Designing a nanobody against a phage portal protein

The target, phage portal protein from Lysinibacillus fusiformis: MEDILTEIQKLVLGVLNAQKLTTIAYGTVISVSPLQVQVDQKLTLKEEQLMLSRAVMDYEVEMSVNSGAKQIYKIHNGLIQGDKVTLIRNHGGRQYLIIDKEVV

The starting nanobody, numbered sequentially rather than by an antibody scheme: QVQLQESGGGLVQAGGSLRLSCAASGTMFNIIIMGWYRQAPGKEREFVATISNLGSTDYADSVKGRFTISRDNAKNTVYLQMNSLKPEDTAVYYCAVSYSYSGFRNGRARYWGQGTQVTVSS

Predicted structure:
Amino acid sequence: MEDILTEIQKLVLGVLNAQKLTTIAYGTVISVSPLQVQVDQKLTLKEEQLMLSRAVMDYEVEMSVNSGAKQIYKIHNGLIQGDKVTLIRNHGGRQYLIIDKEVV
Amino acid sequence: QVQLQESGGGLVQAGGSLRLSCAASGTMFNIIIMGWYRQAPGKEREFVATISNLGSTDYADSVKGRFTISRDNAKNTVYLQMNSLKPEDTAVYYCAVSYSYSGFRNGRARYWGQGTQVTVSS
């Protein structure tokens, strides 16, 4: 017979797990059209579940080199198949933000 | 979530001009590359124009020199100025947002507007 402290701990852990708290996840881009990210063998995130940070998008920046004039540069960080990504799951688990990708 | 609302479509005679607007609302986190597609009856959507976060533009060959895309970041609005309109420009015009330049050219937009009809009569 388990003691009451053990039963309370099980109950608290069950409640916390059911809330699907914010956490870090890791995945691999398996498709880009549509965007899909596989987190494990049983979980593949679909495009509507994914938000992207600028770190995994194409964008432009204005930069200068040394004391030269400012110039526009294109940052080609857009996702491709095979990219390994770090994600944040939002509270409730309905949305994942891709915050970064591994650079090799 | 990003929501896109197009306006400015209508009926115009060939040789005329129209200016389309696309206002973006909702979460602005991911609005970096915006642009326009169009879809004529019985055809697939085709790329029209794109504009970057810093105002760099790209155009489909069929509209280059006649259409101008611009962006007003203070209003979160993108415009498409369409001049020298031809009957073959008749289509539903869609505002779109993408995460990559090549993705936009290839029809891979993340968010789409509902579209605005442009009809060019001869």
């Amino acid at each position: 017979m388990e003691d009451i402290l053990t039963e309370i701990q099980k109950l608290v852990l069950g409640v916390l797990n059911a809330q699907k708290l914010t956490t870090i996840a890791y995945g691999t881009v398996i498709s880009v059209s549509p965007l899909q990210v596989q987190v494990d063998q049983k979980l593949t995130l679909k495009e509507e579940q994914l938000m992207l940070s600028r770190a995994v998008m194409d964008y432009e920046v204005e930069m200068s080199v040394n004391s030269g004039a400012k110039q526009i540069y294109k940052i080609h960080n857009g996702l491709i198949q095979g990219d390994k990504v770090t994600l944040i799951r939002n509270h409730g688990g309905r949305q994942y933000l891709i915050i970064d990708k591994e650079v090799v | 979530q990003v929501q896109l609302q197009e306006s400015g479509g209508g009926l115009v005679q060939a040789g005329g001009s129209l200016r389309l607007s696309c206002a973006a609302s909702g979460t602005m986190f991911n609005i970096i590359i915006m642009g326009w597609y169009r879809q004529a009856p019985g055809k697939e959507r085709e790329f029209v124009a794109t504009i970057s976060n810093l105002g760099s533009t790209d155009y489909a060959d069929s509209v280059k020199g006649r259409f101008t895309i611009s962006r007003d970041n203070a209003k979160n609005t993108v415009y498409l100025q369409m001049n020298s309109l031809k009957p073959e420009d008749t289509a539903v015009y869609y505002c779109a947002v993408s995460y990559s330049y090549s993705g936009f050219r290839n029809g891979r937009a993340r968010y789409w507007g509902q579209g605005t009809q442009v009809t060019v009569s001869s």

Every binding outcome here is computed from predicted structures, and nothing is measured.

Mutant 1. F to R at position 29 with S to W at position 56, versus the starting design: predicted to be far weaker. In the starting binder, F29 of CDR1 rests on target S53, and S56 of CDR2 hydrogen-bonds to target E60. The mutant has no reliable placement, so its new contacts are unknown and neither substitution can be singled out.

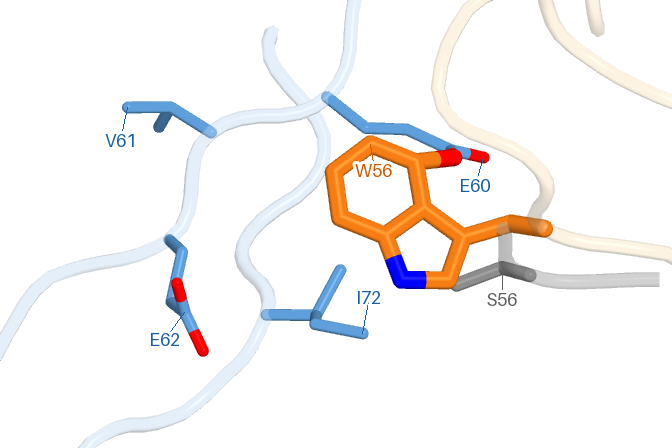
S to W at position 56, with the old side chain gray, the new one orange, and target E60, V61, E62 and I72 blue. In every panel, a dashed line is a polar contact in that particular model; the discussion ignores those that don't recur across predictions.

Mutant 2. S to W at position 56 with S to D at position 102 is worth a look, because it sharply impairs predicted binding. Binder S102, in CDR3, has no persistent contact to lose. Tryptophan is the common factor so far, and it may be too bulky to replace a small hydroxyl beside target E60.

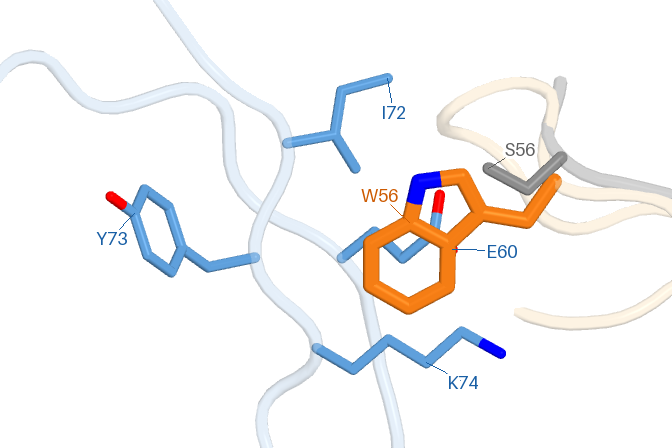
S to W at position 56, overlaid on the earlier pose, near target E60, I72, Y73 and K74.

Mutant 3. It seems that S to N at position 56 with Y to P at position 101 is very unfavorable to predicted binding, leaving the pose uncertain. Binder Y101 in CDR3 lies against target D58, Y59 and K74, and its backbone hydrogen-bonds to D58. Proline lacks both the aromatic ring and a backbone NH, a plausible cost, although asparagine may also disturb the bond to target E60.

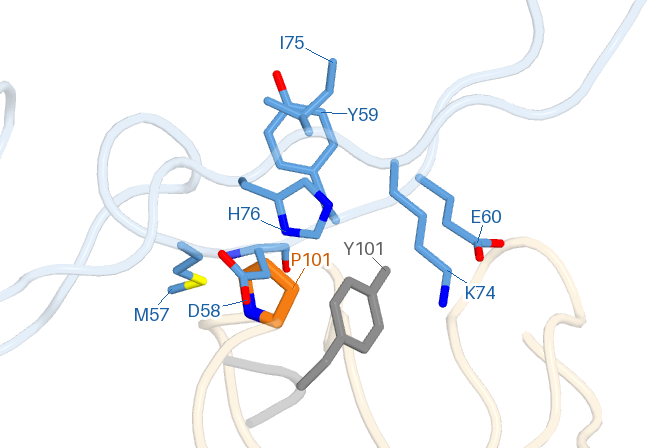
Y to P at position 101, overlaid on the earlier pose, near target D58, Y59 and K74.

Mutant 4. Carrying S to Y at position 52 and N to Y at position 53, the modelled complex appears far less stable than the running best. In CDR2, S52 hydrogen-bonds to target E60, and N53 to that residue's backbone. No dependable pose emerges, perhaps because two large rings crowd a site suited to short polar groups.

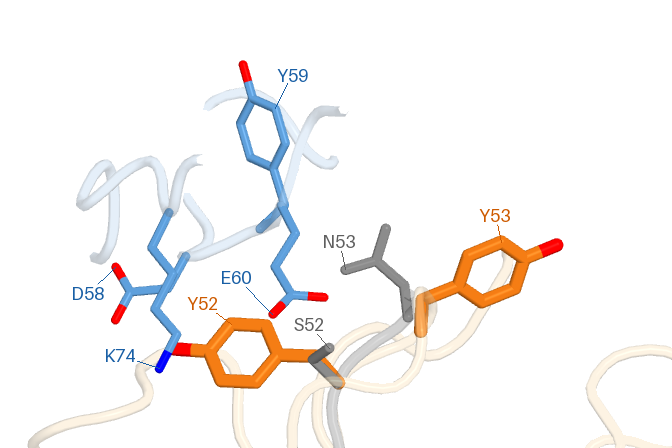
S to Y at position 52 and N to Y at position 53, near target D58, Y59, E60 and K74.

Mutant 5. With F to Y at position 29 and L to P at position 54, predicted binding greatly underperforms the running best. Binder L54 in CDR2 nestles against target E60, V61 and I72. Proline could shorten that hydrophobic reach and distort the loop, but without a settled pose its effect cannot be separated from the added hydroxyl at 29.

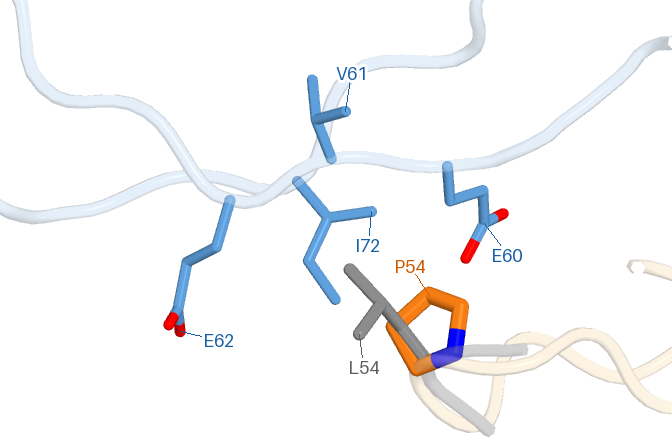
L to P at position 54, overlaid on the earlier pose, near target E60, V61 and I72.

Mutant 6. I to V at position 32 with L to G at position 54, versus the running best: far weaker in prediction, with no clear docking. Binder I32 in CDR1 touches target Y59, and valine trims it, while glycine removes the side chain that meets target V61 and I72. Lost nonpolar contact is a likely explanation.

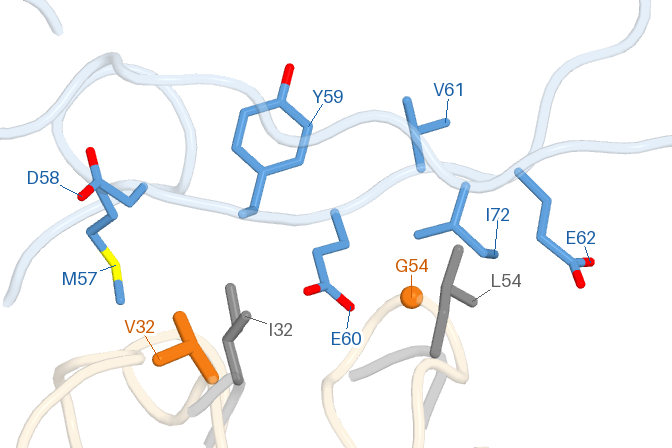
L to G at position 54 and I to V at position 32, near target Y59, E60, V61 and I72.

Mutant 7. I to F at position 33 with R to A at position 108 merits a look, because it severely impairs computed binding. Binder I33 in CDR1 only grazes target D58, and R108 in CDR3 leans on target S33. Either added bulk or lost reach could matter, but the mutant's placement is too uncertain to tell.

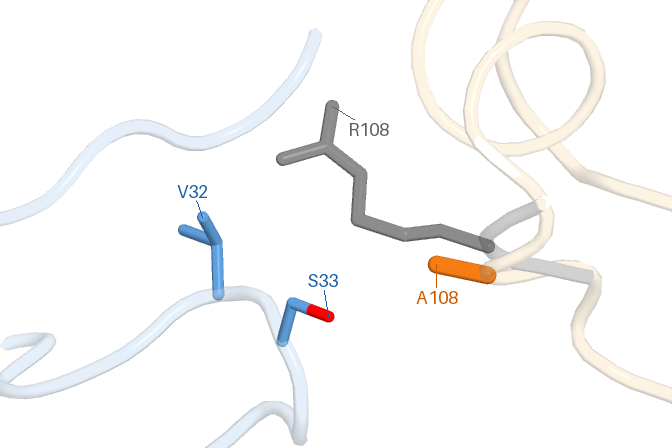
R to A at position 108, overlaid on the earlier pose, near target V32 and S33.

Mutant 8. It seems that I to F at position 32 with G to L at position 103 is favorable to predicted binding. Where isoleucine meets only target Y59, phenylalanine also covers R54 and M57. In CDR3, leucine reaches target V32, where glycine made no lasting contact, and binder R110 gains a salt bridge to target E47. Both substitutions add nonpolar contact, so either may contribute. This mutant becomes the running best.

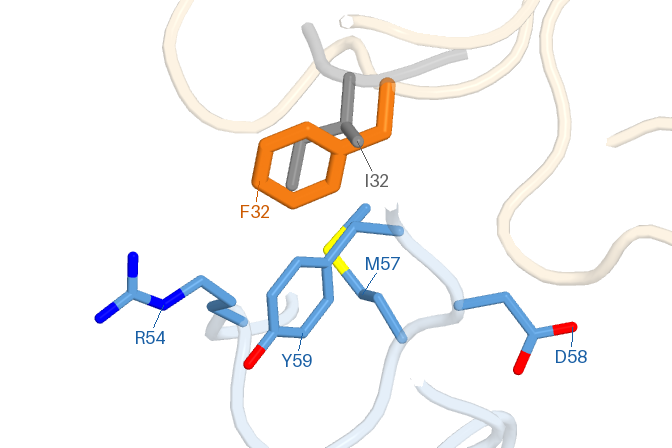
I to F at position 32, near target R54, M57 and Y59.

Mutant 9. Carrying F to L at position 32 and S to D at position 102, the modelled complex appears more stable than the running best. Leucine keeps target M57 and Y59 but lets go of R54, and aspartate, like serine, merely brushes target D58. These contacts do not explain the gain. Both substitutions carry forward.

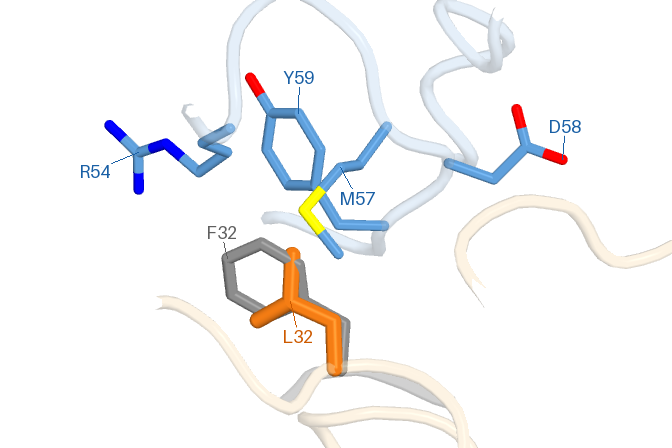
F to L at position 32, near target R54, M57 and Y59.

Mutant 10. With L to Y at position 32 and R to H at position 108, predicted binding underperforms the running best. Histidine adds a hydrogen bond to target S33, and binder R110 picks up target L52. However, tyrosine keeps target M57 while losing Y59, and binder F29 leaves target L52 and S53. The lost CDR1 packing may outweigh the gains.

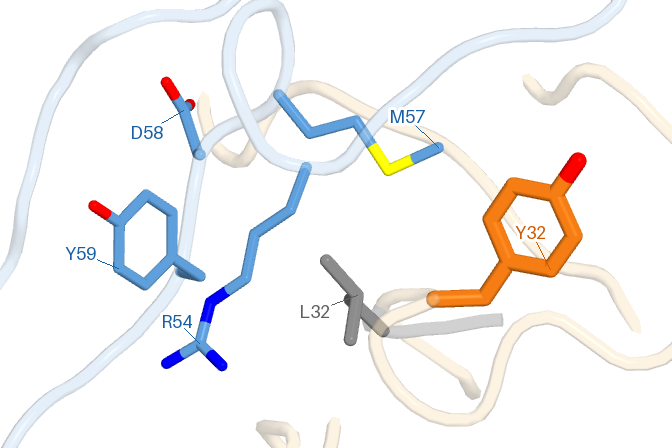
L to Y at position 32, near target R54, M57 and Y59.

Mutant 11. N to D at position 30 with S to V at position 56, versus the running best: predicted to be weaker. Binder N30 in CDR1 hydrogen-bonds to the backbone of target L52 and touches M57, whereas aspartate, lacking the amide donor, just skims target R54. Valine sits against target E60 and I72 but loses serine's hydrogen bond. Binder L32 gains target R54, while F29 again leaves target L52 and S53. The missing hydrogen bonds probably contribute.

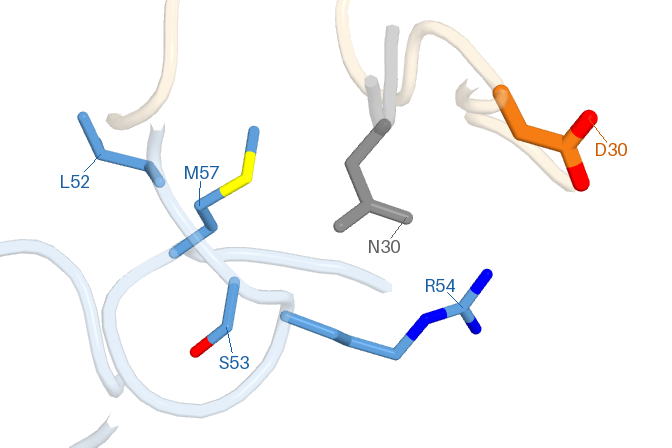
N to D at position 30, near target L52, R54 and M57.

Mutant 12. Y to T at position 99 with S to F at position 100 is worth a look, because it greatly impairs predicted binding and leaves the pose unresolved. Binder Y99 in CDR3 sits among target L35, L52, M57, G78 and L79, hydrogen-bonding to the backbones of V32 and D58. Threonine is probably too short for this hydrophobic pocket. Binder S100 scarcely meets target D58, though a ring there could also interfere.

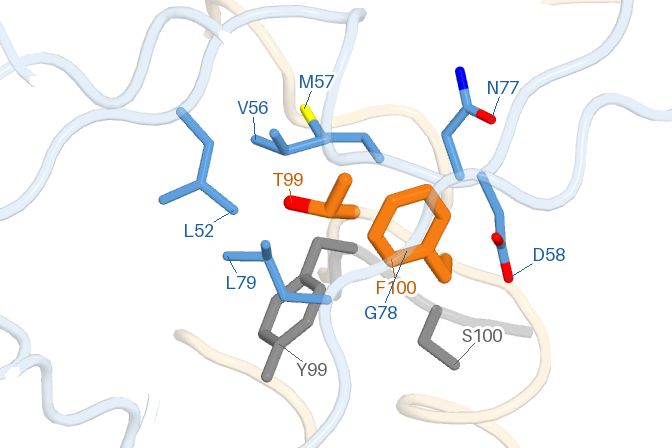
Y to T at position 99 and S to F at position 100, overlaid on the earlier pose, near target L52, M57, D58 and L79.

Mutant 13. It seems that L to F at position 54 with Y to R at position 101 is strongly unfavorable to predicted binding. No trustworthy pose results. Phenylalanine may fit target V61 and I72 less well than leucine, and arginine trades a ring for a positive charge near target K74.

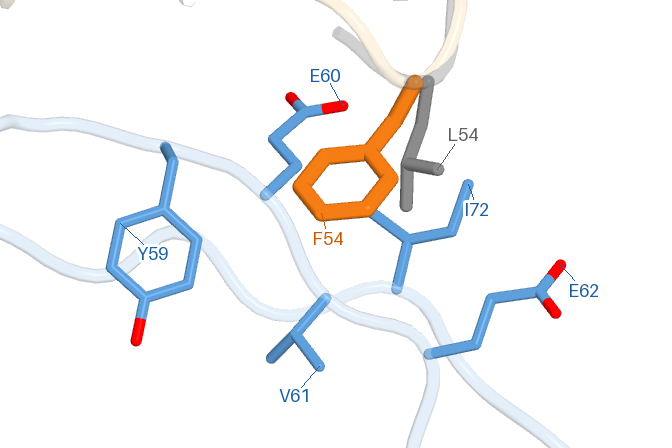
L to F at position 54, overlaid on the earlier pose, near target E60, V61 and I72.

Mutant 14. Carrying S to K at position 100 and Y to K at position 101, the modelled complex appears much less stable than the running best and has no definite arrangement. Although target D58 is acidic, lysines may be poor substitutes for a flat ring against target Y59 and K74.

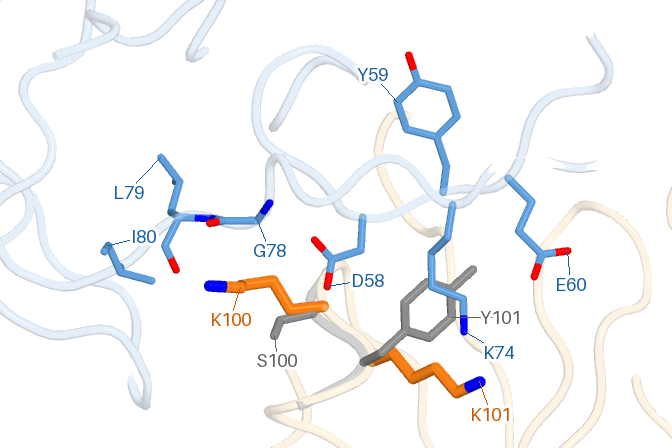
S to K at position 100 and Y to K at position 101, overlaid on the earlier pose, near target D58, Y59 and K74.

Mutant 15. With F to T at position 29 and S to H at position 52, predicted binding falls far short of the running best. Binder F29 now lies on target L52, S53 and L97, which threonine is unlikely to span, and histidine may crowd target E60. The mutant cannot be placed reliably, so both explanations remain tentative.

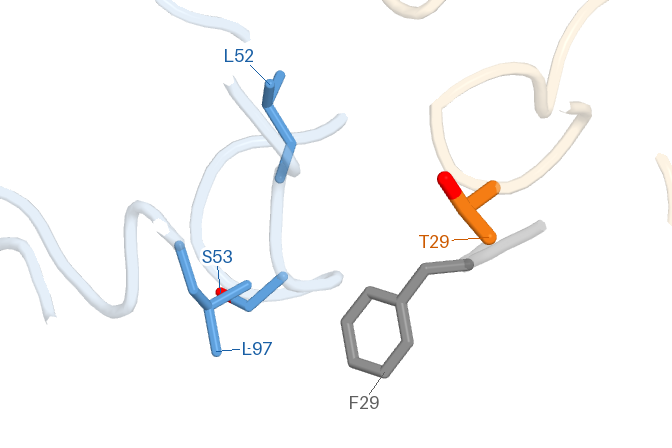
F to T at position 29, near target L52, S53 and L97.

Mutant 16. Y to W at position 101, versus the running best: predicted to be stronger. Tryptophan keeps the backbone hydrogen bond to target D58 and the packing on D58, Y59 and K74, and extends to I75 and H76. Binder L54 gains a backbone hydrogen bond to target E60, while S52 loses its bond to E60 and Y99 leaves target G78. This lone substitution earns the credit, probably through its broader ring, and carries forward.

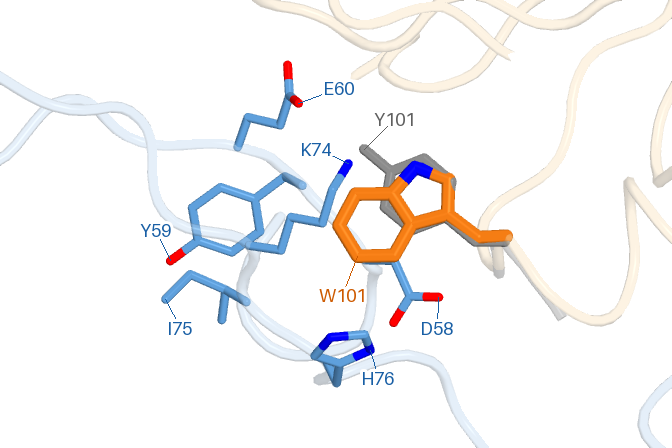
Y to W at position 101, near target D58, Y59, K74, I75 and H76.

Mutant 17. L to F at position 32 with R to K at position 108 is worth a look, because it improves predicted binding. Phenylalanine regains target R54 alongside M57 and Y59, lysine preserves the contact with target S33, and binder N30 loses its bond to the target L52 backbone. Mutant 9 improves with the reverse change at 32, so phenylalanine cannot be ranked above leucine. Both substitutions are kept.

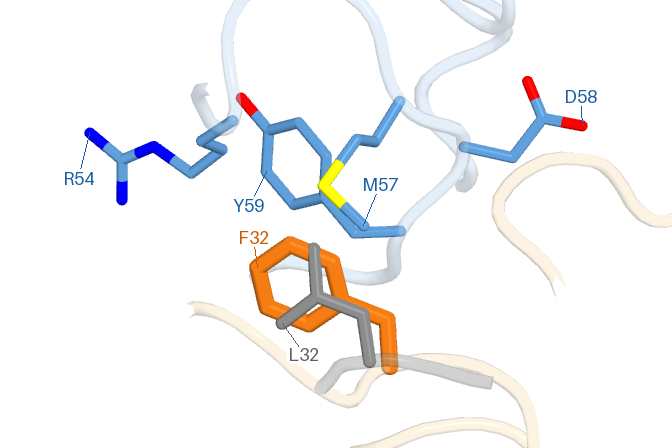
L to F at position 32, near target R54, M57 and Y59.

Mutant 18. It seems that I to T at position 33 with G to D at position 55 is highly unfavorable to predicted binding. Binder I33 now presses on target D58, which threonine hardly reaches. In CDR2, aspartate loses glycine's faint contact with target E60 and may be repelled by its charge. Binder S52 recovers its bond to E60, but L54 loses its own, and W101 leaves target I75.

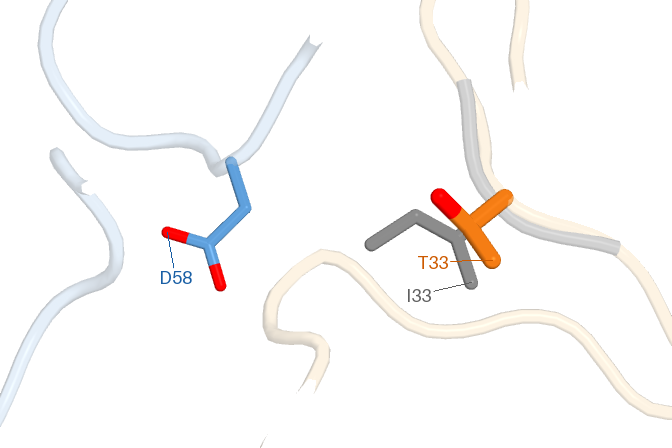
I to T at position 33, near target D58.

Mutant 19. Carrying W to M at position 101 and R to F at position 110, the modelled complex appears far less stable than the running best, with no convincing pose. Methionine lacks tryptophan's broad face. Phenylalanine cannot reproduce the salt bridge from CDR3's R110 to target E47, or its hydrogen bonds to the backbones of target E47 and L50. Either loss could be costly.

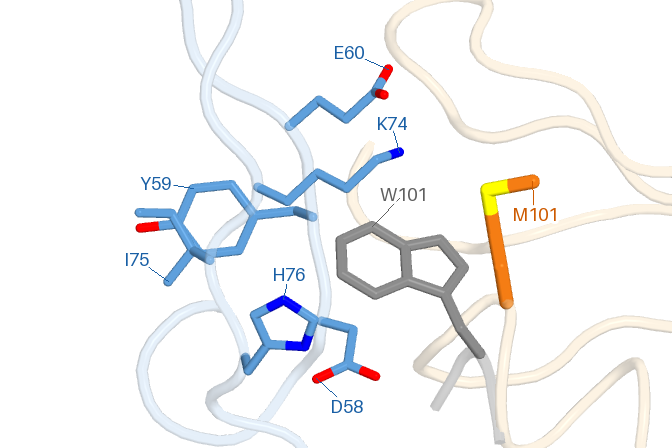
W to M at position 101, overlaid on the earlier pose, near target D58, Y59, K74, I75 and H76.

The overall best is mutant 17, which carries F32, W101, D102, L103 and K108 and is predicted to bind far better than the start: QVQLQESGGGLVQAGGSLRLSCAASGTMFNIFIMGWYRQAPGKEREFVATISNLGSTDYADSVKGRFTISRDNAKNTVYLQMNSLKPEDTAVYYCAVSYSWDLFRNGKARYWGQGTQVTVSS

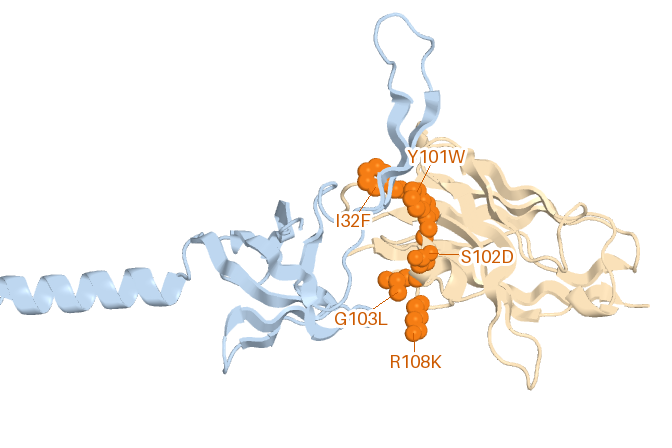
The final complex, with the target pale blue, the binder pale orange and side chains that differ from the start as orange spheres.

The predictions favor a binder that grips the target from M57 to E60 with both packing and backbone hydrogen bonds. In CDR3, Y99 fills the pocket lined by target L35, L52, M57 and L79, and a broad aromatic at 101, preferably tryptophan, covers target D58, Y59 and K74 to H76. Binder L103 meets target V32, lysine or arginine at 108 reaches target S33, and R110 pairs with target E47.

In CDR1, the predictions favor keeping F29 and I33, with phenylalanine or leucine at 32 against target M57 and Y59. In CDR2, they favor small polar residues at 52, 53 and 56 around target E60, with L54 against target V61 and I72. They argue against bulk or added negative charge around E60, replacing L54, and giving up the rings at 99 and 101. Only the gain from W101 is isolated, so the other preferences remain inferences from paired substitutions.